# Fitting a helical minibinder to a bacterial regulatory protein

A proline on one of the target's helices offers a binder a rigid, nonpolar ring to rest against. The site extends from it across hydrophobic strand residues to another helix bearing acidic side chains. The target is a bacterial regulatory protein, possibly a single domain of it, and the binder is a 72-residue minibinder.

Target sequence: MMISIGYRNYLLAERIVAIVSPETRPTRNLIAGAKERGMLVDATMGKKTKSVIVTNSNHVVLSANSADTIVHRIEMSGEKIRVDEEN

Starting binder: MSLEEELKKVFRDGVKVWRYTNRRRGEEAIVRNALEAFDYLWEAFNGGKLSEEERERLKRLLRRFVLEALRR

Predicted complex (target, then binder):
């Protein structure tokens, strides 16, 4: 199931290991480490990061959609419905 | 903030995601995903200071937290 994370960016929901808060110390460390390894995906298009997604491929994805927005999309879609790219 | 509180805050919303992405695989798969995410994040939590005993204690806490959240 593909989930929109904003700005025509999609992520297969099955690949999400965690959605974590951008404003915690462990998350800031996570982002810095992923950037150093070349495993950071910035999907914010320059907007404020509102959620941080960890994938089963060890990538860290920055999204301008809140965690609540992403979770709501997953809950409403029933995991099998492609979500449009509108914000 | 304590490590336990940080751990719960870090993963609070992730349980909702796992509930839907792993519903066919059950609670054990969701717990395994959470523990894998914790292993990935261990360096971010540890900062090089925590023992293996503390790691195991946090994993047991995370397991309990995830199961409780799923059963709400």
């Amino acid at each position: 199931m593909m989930i929109s994370i904003g700005y025509r960016n999609y992520l297969l929901a099955e690949r999400i290991v965690a959605i974590v808060s951008p404003e915690t110390r462990p998350t800031r460390n996570l982002i810095a480490g992923a950037k150093e390894r070349g495993m950071l995906v910035d999907a914010t298009m320059g907007k404020k990061t509102k959620s941080v997604i960890v994938t089963n491929s060890n990538h860290v994805v920055l999204s301008a959609n809140s965690a609540d927005t992403i979770v709501h999309r997953i809950e409403m879609s029933g995991e099998k419905i492609r979500v449009d790219e509108e914000n | 903030m304590s490590l336990e509180e940080e751990l719960k805050k870090v993963f609070r919303d992730g349980v909702k995601v796992w509930r839907y992405t792993n519903r066919r695989r059950g609670e054990e798969a969701i717990v395994r995903n959470a523990l894998e995410a914790f292993d990935y994040l261990w360096e971010a939590f540890n900062g090089g200071k925590l023992s293996e005993e503390e790691r195991e204690r946090l994993k047991r806490l995370l397991r309990r937290f995830v199961l409780e959240a799923l059963r709400r």

All structures and binding effects described here are computed, not measured.

The binder's first helix runs from the target's R25 and P26, past its A18 and V20, to its I74 and E75. The second helix meets the target's V17, L30 and N58. Each trial makes one mutation in the working design, the best sequence so far, and is judged against it.

## Along the binder's first helix

Trial 1 makes T21L, and predicted binding is stronger. Threonine and leucine both lie against the target's A13, but the larger, nonpolar leucine probably suits that neighbor better. Elsewhere, binder F11 gains contact with target V20, while binder A44 leaves target P26. T21L enters the working design.

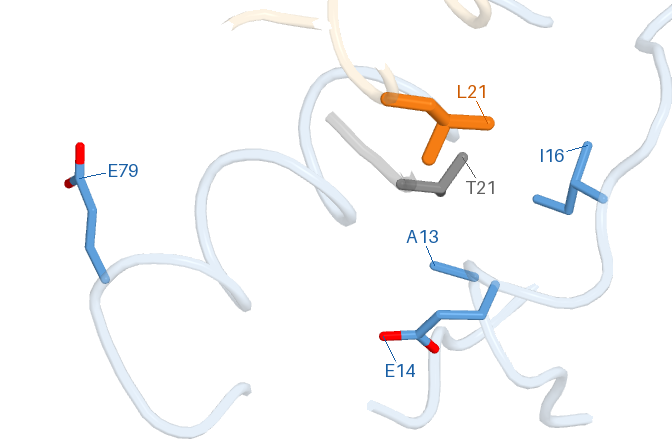
T21L, with the old side chain in gray, the new one in orange and target residues A13, E14, I16 and E79 in blue. Dashes in these pictures mark polar contacts in a single prediction; the discussion ignores those that don't recur across predictions.

Trial 2, K8L, gives a predicted loss. The lysine has no lasting contact with the target, and the variant cannot be placed with confidence, so the contacts do not explain this result.

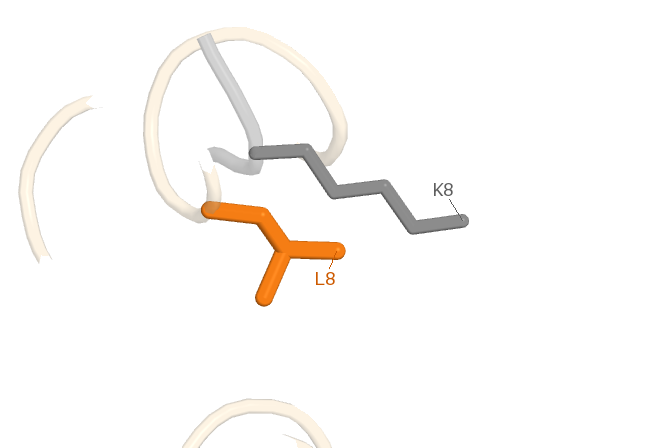
K8L, with no target residue near enough to be drawn.

## Around the target's P26 and L30

In trial 3, F45L is predicted to diminish binding. This phenylalanine, in the loop after the second helix, rests on the target's P26 while its backbone hydrogen-bonds to R25. No reliable bound arrangement emerges with leucine. Aromatic rings often stack well on proline, which may be what an aliphatic replacement lacks.

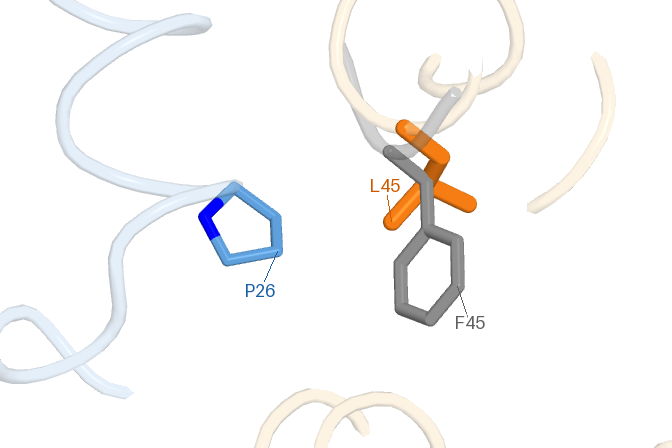
F45L beside the target's P26.

Trial 4 tests A44V in the second helix, and the predicted effect is negative. Alanine touches the target's N29 and L30 and hydrogen-bonds to N29 through its backbone. Valine touches P26 and L30 but gives up N29, and binder F11 loses target V20. The branched side chain may hold the helix too far out.

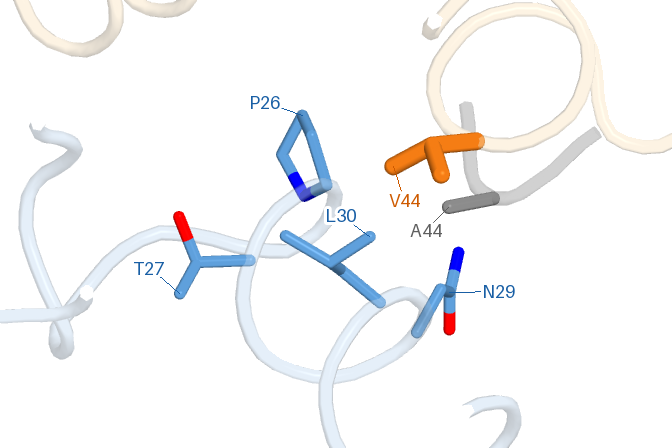
A44V among target residues P26, T27, N29 and L30.

With L41K in trial 5, predicted binding is much weaker. The leucine, also in the second helix, lies against the target's L30, whereas the variant's placement is uncertain. A likely cause is the cost of bringing a charge onto a nonpolar surface.

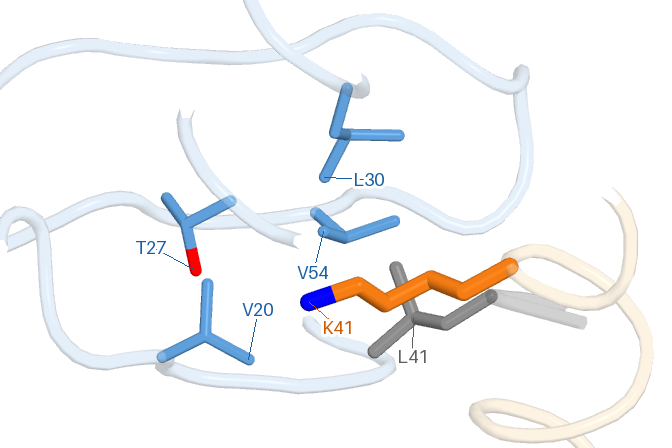
L41K with target residues V20, T27, L30 and V54.

Trial 6 introduces V10A in the first helix and is predicted to be deleterious. Valine fits against the target's V20, T24 and P26 and shares a main-chain hydrogen bond with S21. The alanine variant yields no dependable model of the complex, perhaps because a lone methyl group leaves this space underfilled.

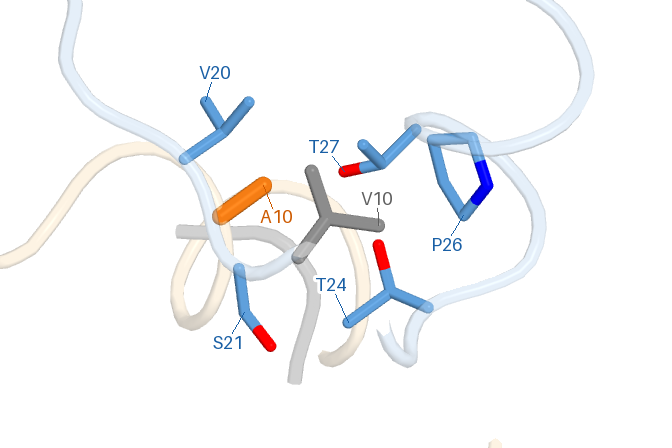
V10A amid target residues V20, S21, T24, P26 and T27.

## The charged edges and the surface between them

Trial 7, K16L, brings a large predicted loss. This first-helix lysine forms a salt bridge with the target's D68, and with leucine the binder finds no well-defined position. Leucine cannot pair with a carboxylate, so the missing charge is a plausible cause.

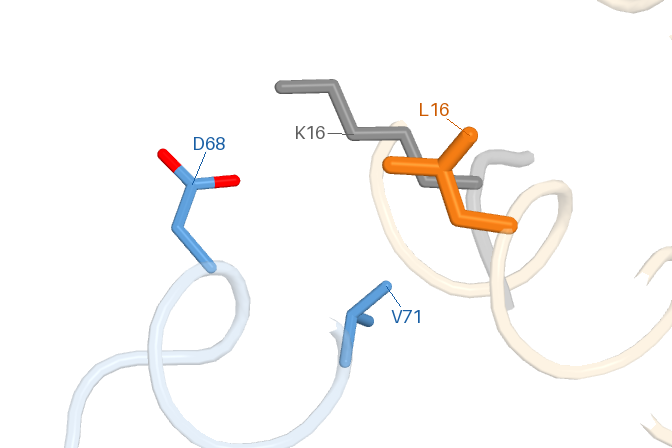
K16L near the target's D68 and V71.

In trial 8, L41R is predicted to diminish binding sharply. It replaces the leucine that touches target L30, and the resulting complex is too uncertain to interpret. Arginine fares as lysine did, supporting the inference that positive charge is unwelcome here.

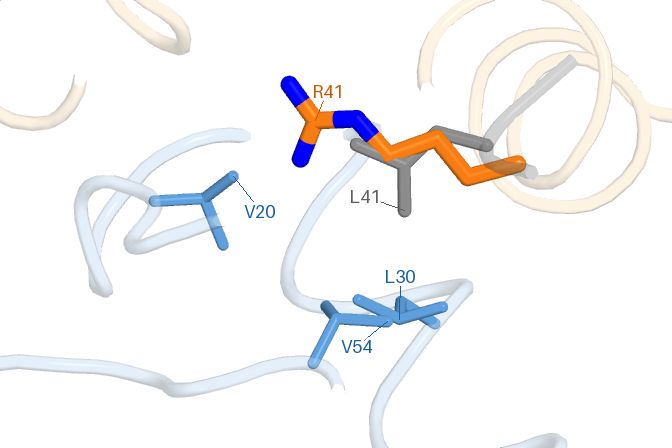
L41R, with the variant superimposed on the earlier design's pose, beside target residues V20, L30 and V54.

Trial 9 makes E6D, and predicted binding is weaker. Early in the first helix, the glutamate forms a salt bridge with the target's R25 and leans on P26. The variant has no trustworthy pose. Aspartate keeps the charge but is one methylene shorter, which suggests that reach matters.

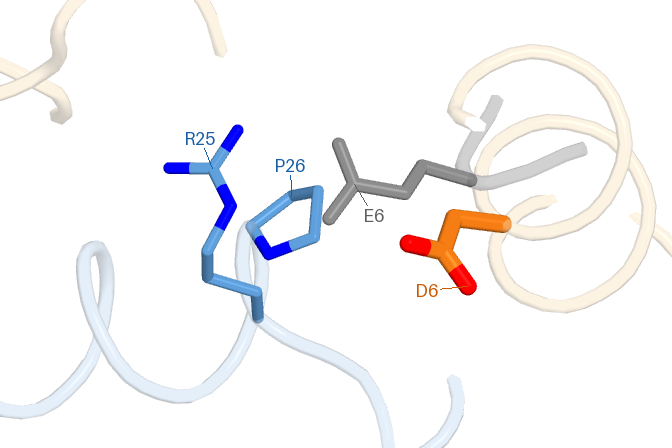
E6D next to the target's R25 and P26.

For F11Y in trial 10, the predicted effect is negative. The first-helix phenylalanine contacts target V20, but where the tyrosine variant sits is unclear. Its added hydroxyl may be hard to accommodate against a nonpolar strand surface.

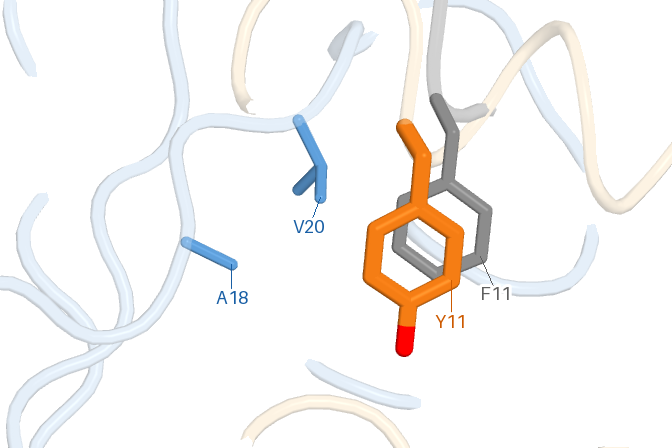
F11Y with the target's A18 and V20.

Trial 11 tries F45T and gives a predicted loss. The ring that covered target P26 is gone, and the binder cannot be positioned reliably. Both nonpolar leucine and small, polar threonine fall short here, pointing to a preference for a broad aromatic face.

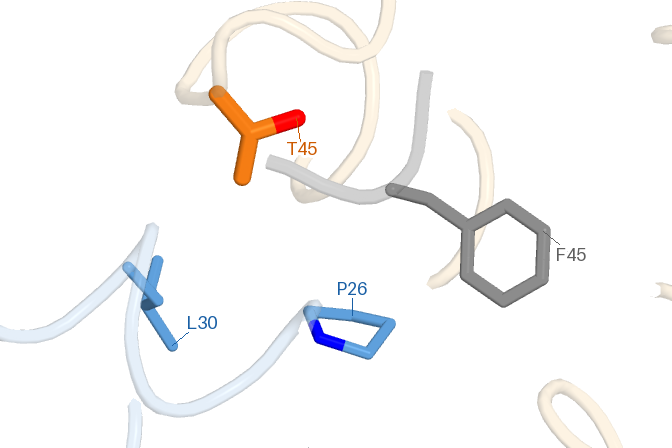
F45T, with the variant overlaid on the earlier design's pose, near target residues P26 and L30.

In trial 12, K9E is predicted to boost binding greatly. The lysine lay against the target's T24, whereas the glutamate hydrogen-bonds through its backbone to S21. Binder V10 adds a backbone bond to the same serine, binder A44 returns to target P26, and binder L41 draws back from target L30.

Because the new bonds use the binder's backbone, the charge reversal may act indirectly, by changing how the first helix settles. The working design now carries K9E/T21L.

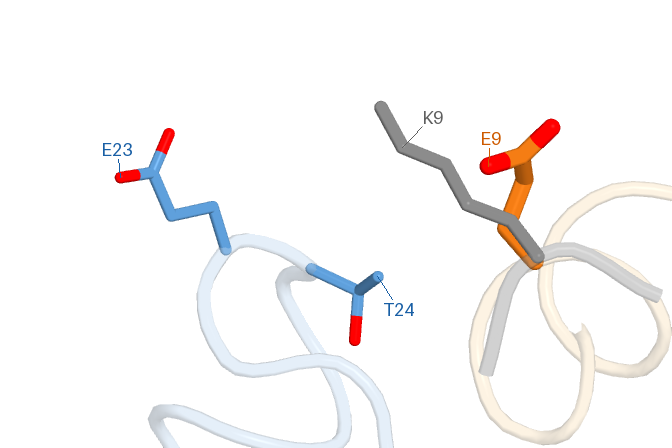
K9E alongside the target's E23 and T24.

## Over the target's strands and neighboring residues

Trial 13 makes D13Y, and predicted binding is much weaker. The first-helix aspartate only grazes the target's S21 and A67. Tyrosine presses on A67, while binder Y40 gains a bond to the backbone of target N56 and binder L41 regains target L30. However, binder V10 loses its added bond to S21, and binder W18 leaves target A18. The bulky ring may shift the helix.

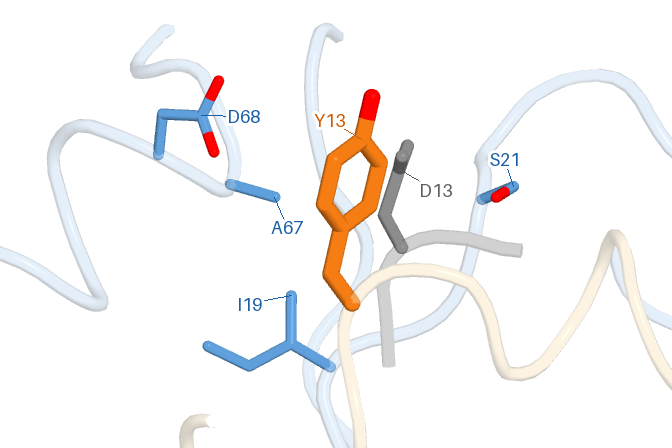
D13Y among target residues I19, S21, A67 and D68.

Trial 14, L21R, is predicted to be strongly deleterious. In the working design, leucine just brushes the target's A13 and I16. Arginine reaches target E14 and bonds to the backbone of I16, while binder Y40 gains contact with target V54 and bonds to the backbones of T55 and N58. Again, V10's added bond to target S21 and W18's contact with target A18 disappear, and these losses may outweigh the gains.

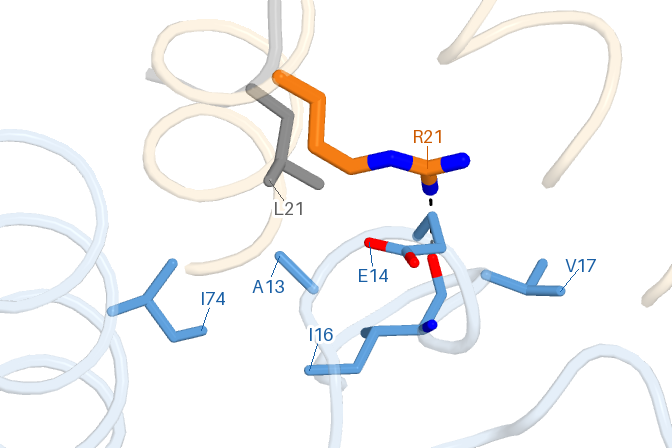
L21R with target residues A13, E14, I16, V17 and I74.

With R12Q in trial 15, the predicted effect is negative. Both side chains only skim target S21. Binder Y40 and L41 pick up target V54 and L30 respectively, but binder V10 loses its added bond to S21. That recurring loss suggests the bond marks a favorable seating of the first helix.

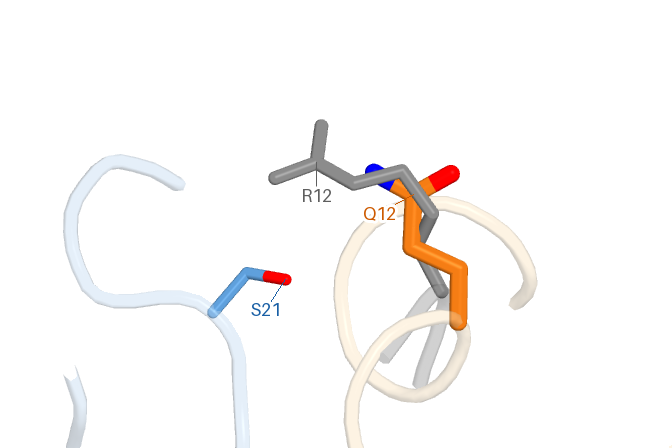
R12Q beside the target's S21.

Trial 16 tests W18V and shows a large predicted loss. This first-helix tryptophan covers the target's A18 and hydrogen-bonds to the backbone of target V17. Valine offers neither the broad ring nor its NH donor, which probably explains why no convincing complex emerges.

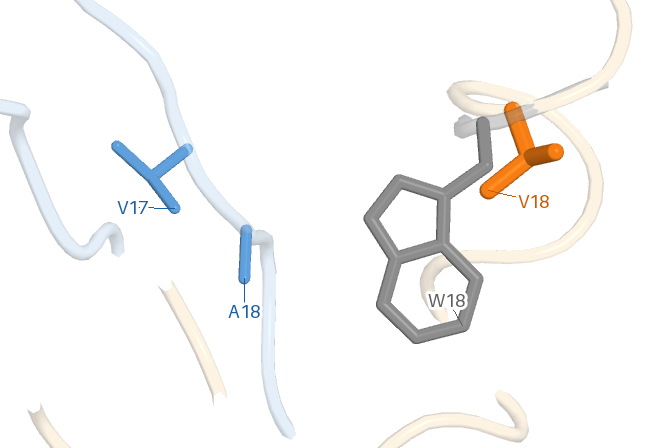
W18V near the target's V17 and A18.

In trial 17, L41M is predicted to be about neutral. Leucine now makes only glancing contact with the target's V20, L30 and V54, while methionine settles against V20 and L30. Binder N33 and Y40 also gain bonds to the backbones of target V17 and N56 respectively. The position seems to accept another nonpolar side chain, but the extra contacts bring no clear advantage, and leucine stays.

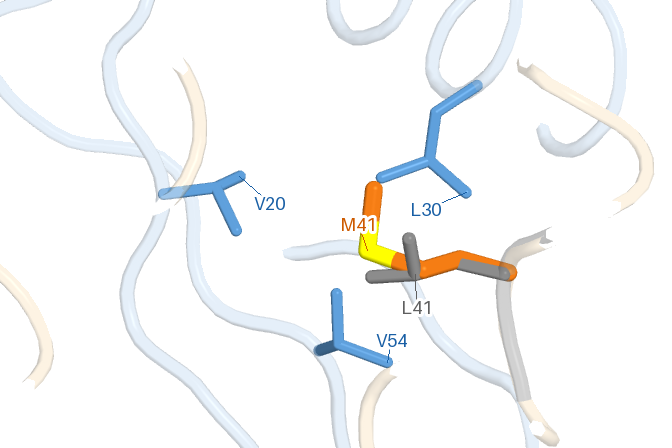
L41M with target residues V20, L30 and V54.

## Beside the target's C-terminal helix

Trial 18 makes Y20R, which is predicted to diminish binding greatly. Late in the first helix, tyrosine lies across the target's I74 and E75. Arginine touches V71 and forms a salt bridge with E75, and binder G14 gains a main-chain bond with target I19. Meanwhile, binder K16 loses its salt bridge to target D68 and its contact with V71, and binder F11 loses target V20. The new charge pair apparently cannot repay these losses.

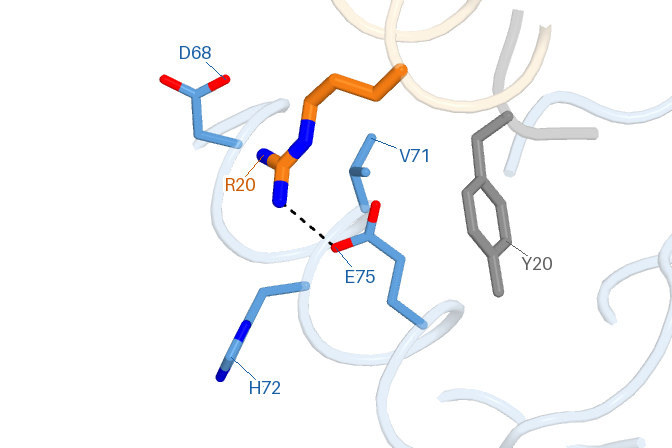
Y20R, with the old binder superimposed on the new pose, beside target residues D68, V71, H72 and E75.

For R23K in trial 19, predicted binding is much weaker. Neither residue holds a steady target contact from this loop position. Binder G14 gains a main-chain bond to target I19, binder L41 and A44 gain target L30 and N29 respectively, and binder Y40 loses target N56. These shifts do not clearly explain so large an effect.

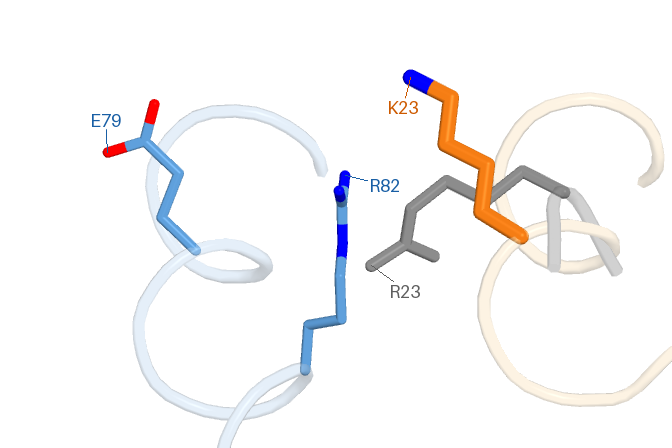
R23K with the target's E79 and R82.

## The interface as a whole

The best design overall is K9E/T21L, with much stronger predicted binding than the starting binder.

Final binder: MSLEEELKEVFRDGVKVWRYLNRRRGEEAIVRNALEAFDYLWEAFNGGKLSEEERERLKRLLRRFVLEALRR

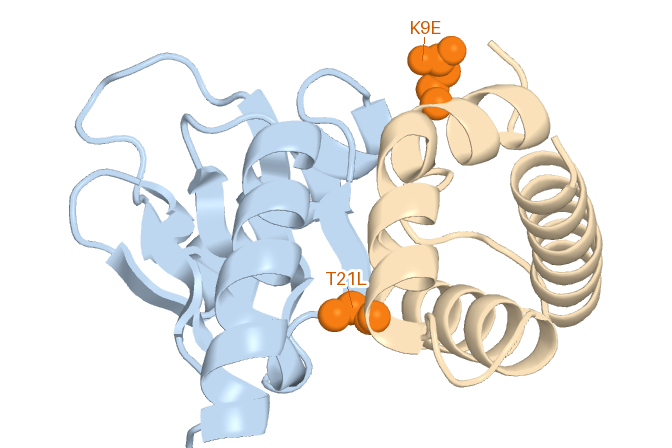
The whole final complex, with the target in pale blue, the binder in pale orange and the K9E/T21L side chains as orange spheres.

The predictions favor a closely fitted nonpolar center. Around the target's P26, V20 and L30, that means valine at binder position 10, phenylalanine at 11 and 45, a small alanine at 44, and leucine or methionine at 41. They also favor tryptophan at 18 to bond with the target's strand backbone, tyrosine at 20 against target I74, and leucine at 21. Binder V17, A37 and Y40 contribute contacts too, but are untested.

At the edges, the predictions favor salt bridges from binder E6 to target R25 and from binder K16 to target D68, along with glutamate at 9 and backbone bonds to target S21. They disfavor positive charge at binder positions 20, 21 and 41, added bulk at 11, 13 and 44, and smaller side chains at 6, 10, 18 and 45. They also favor keeping the binder's arginines at 12 and 23, although these make little or no contact with the target.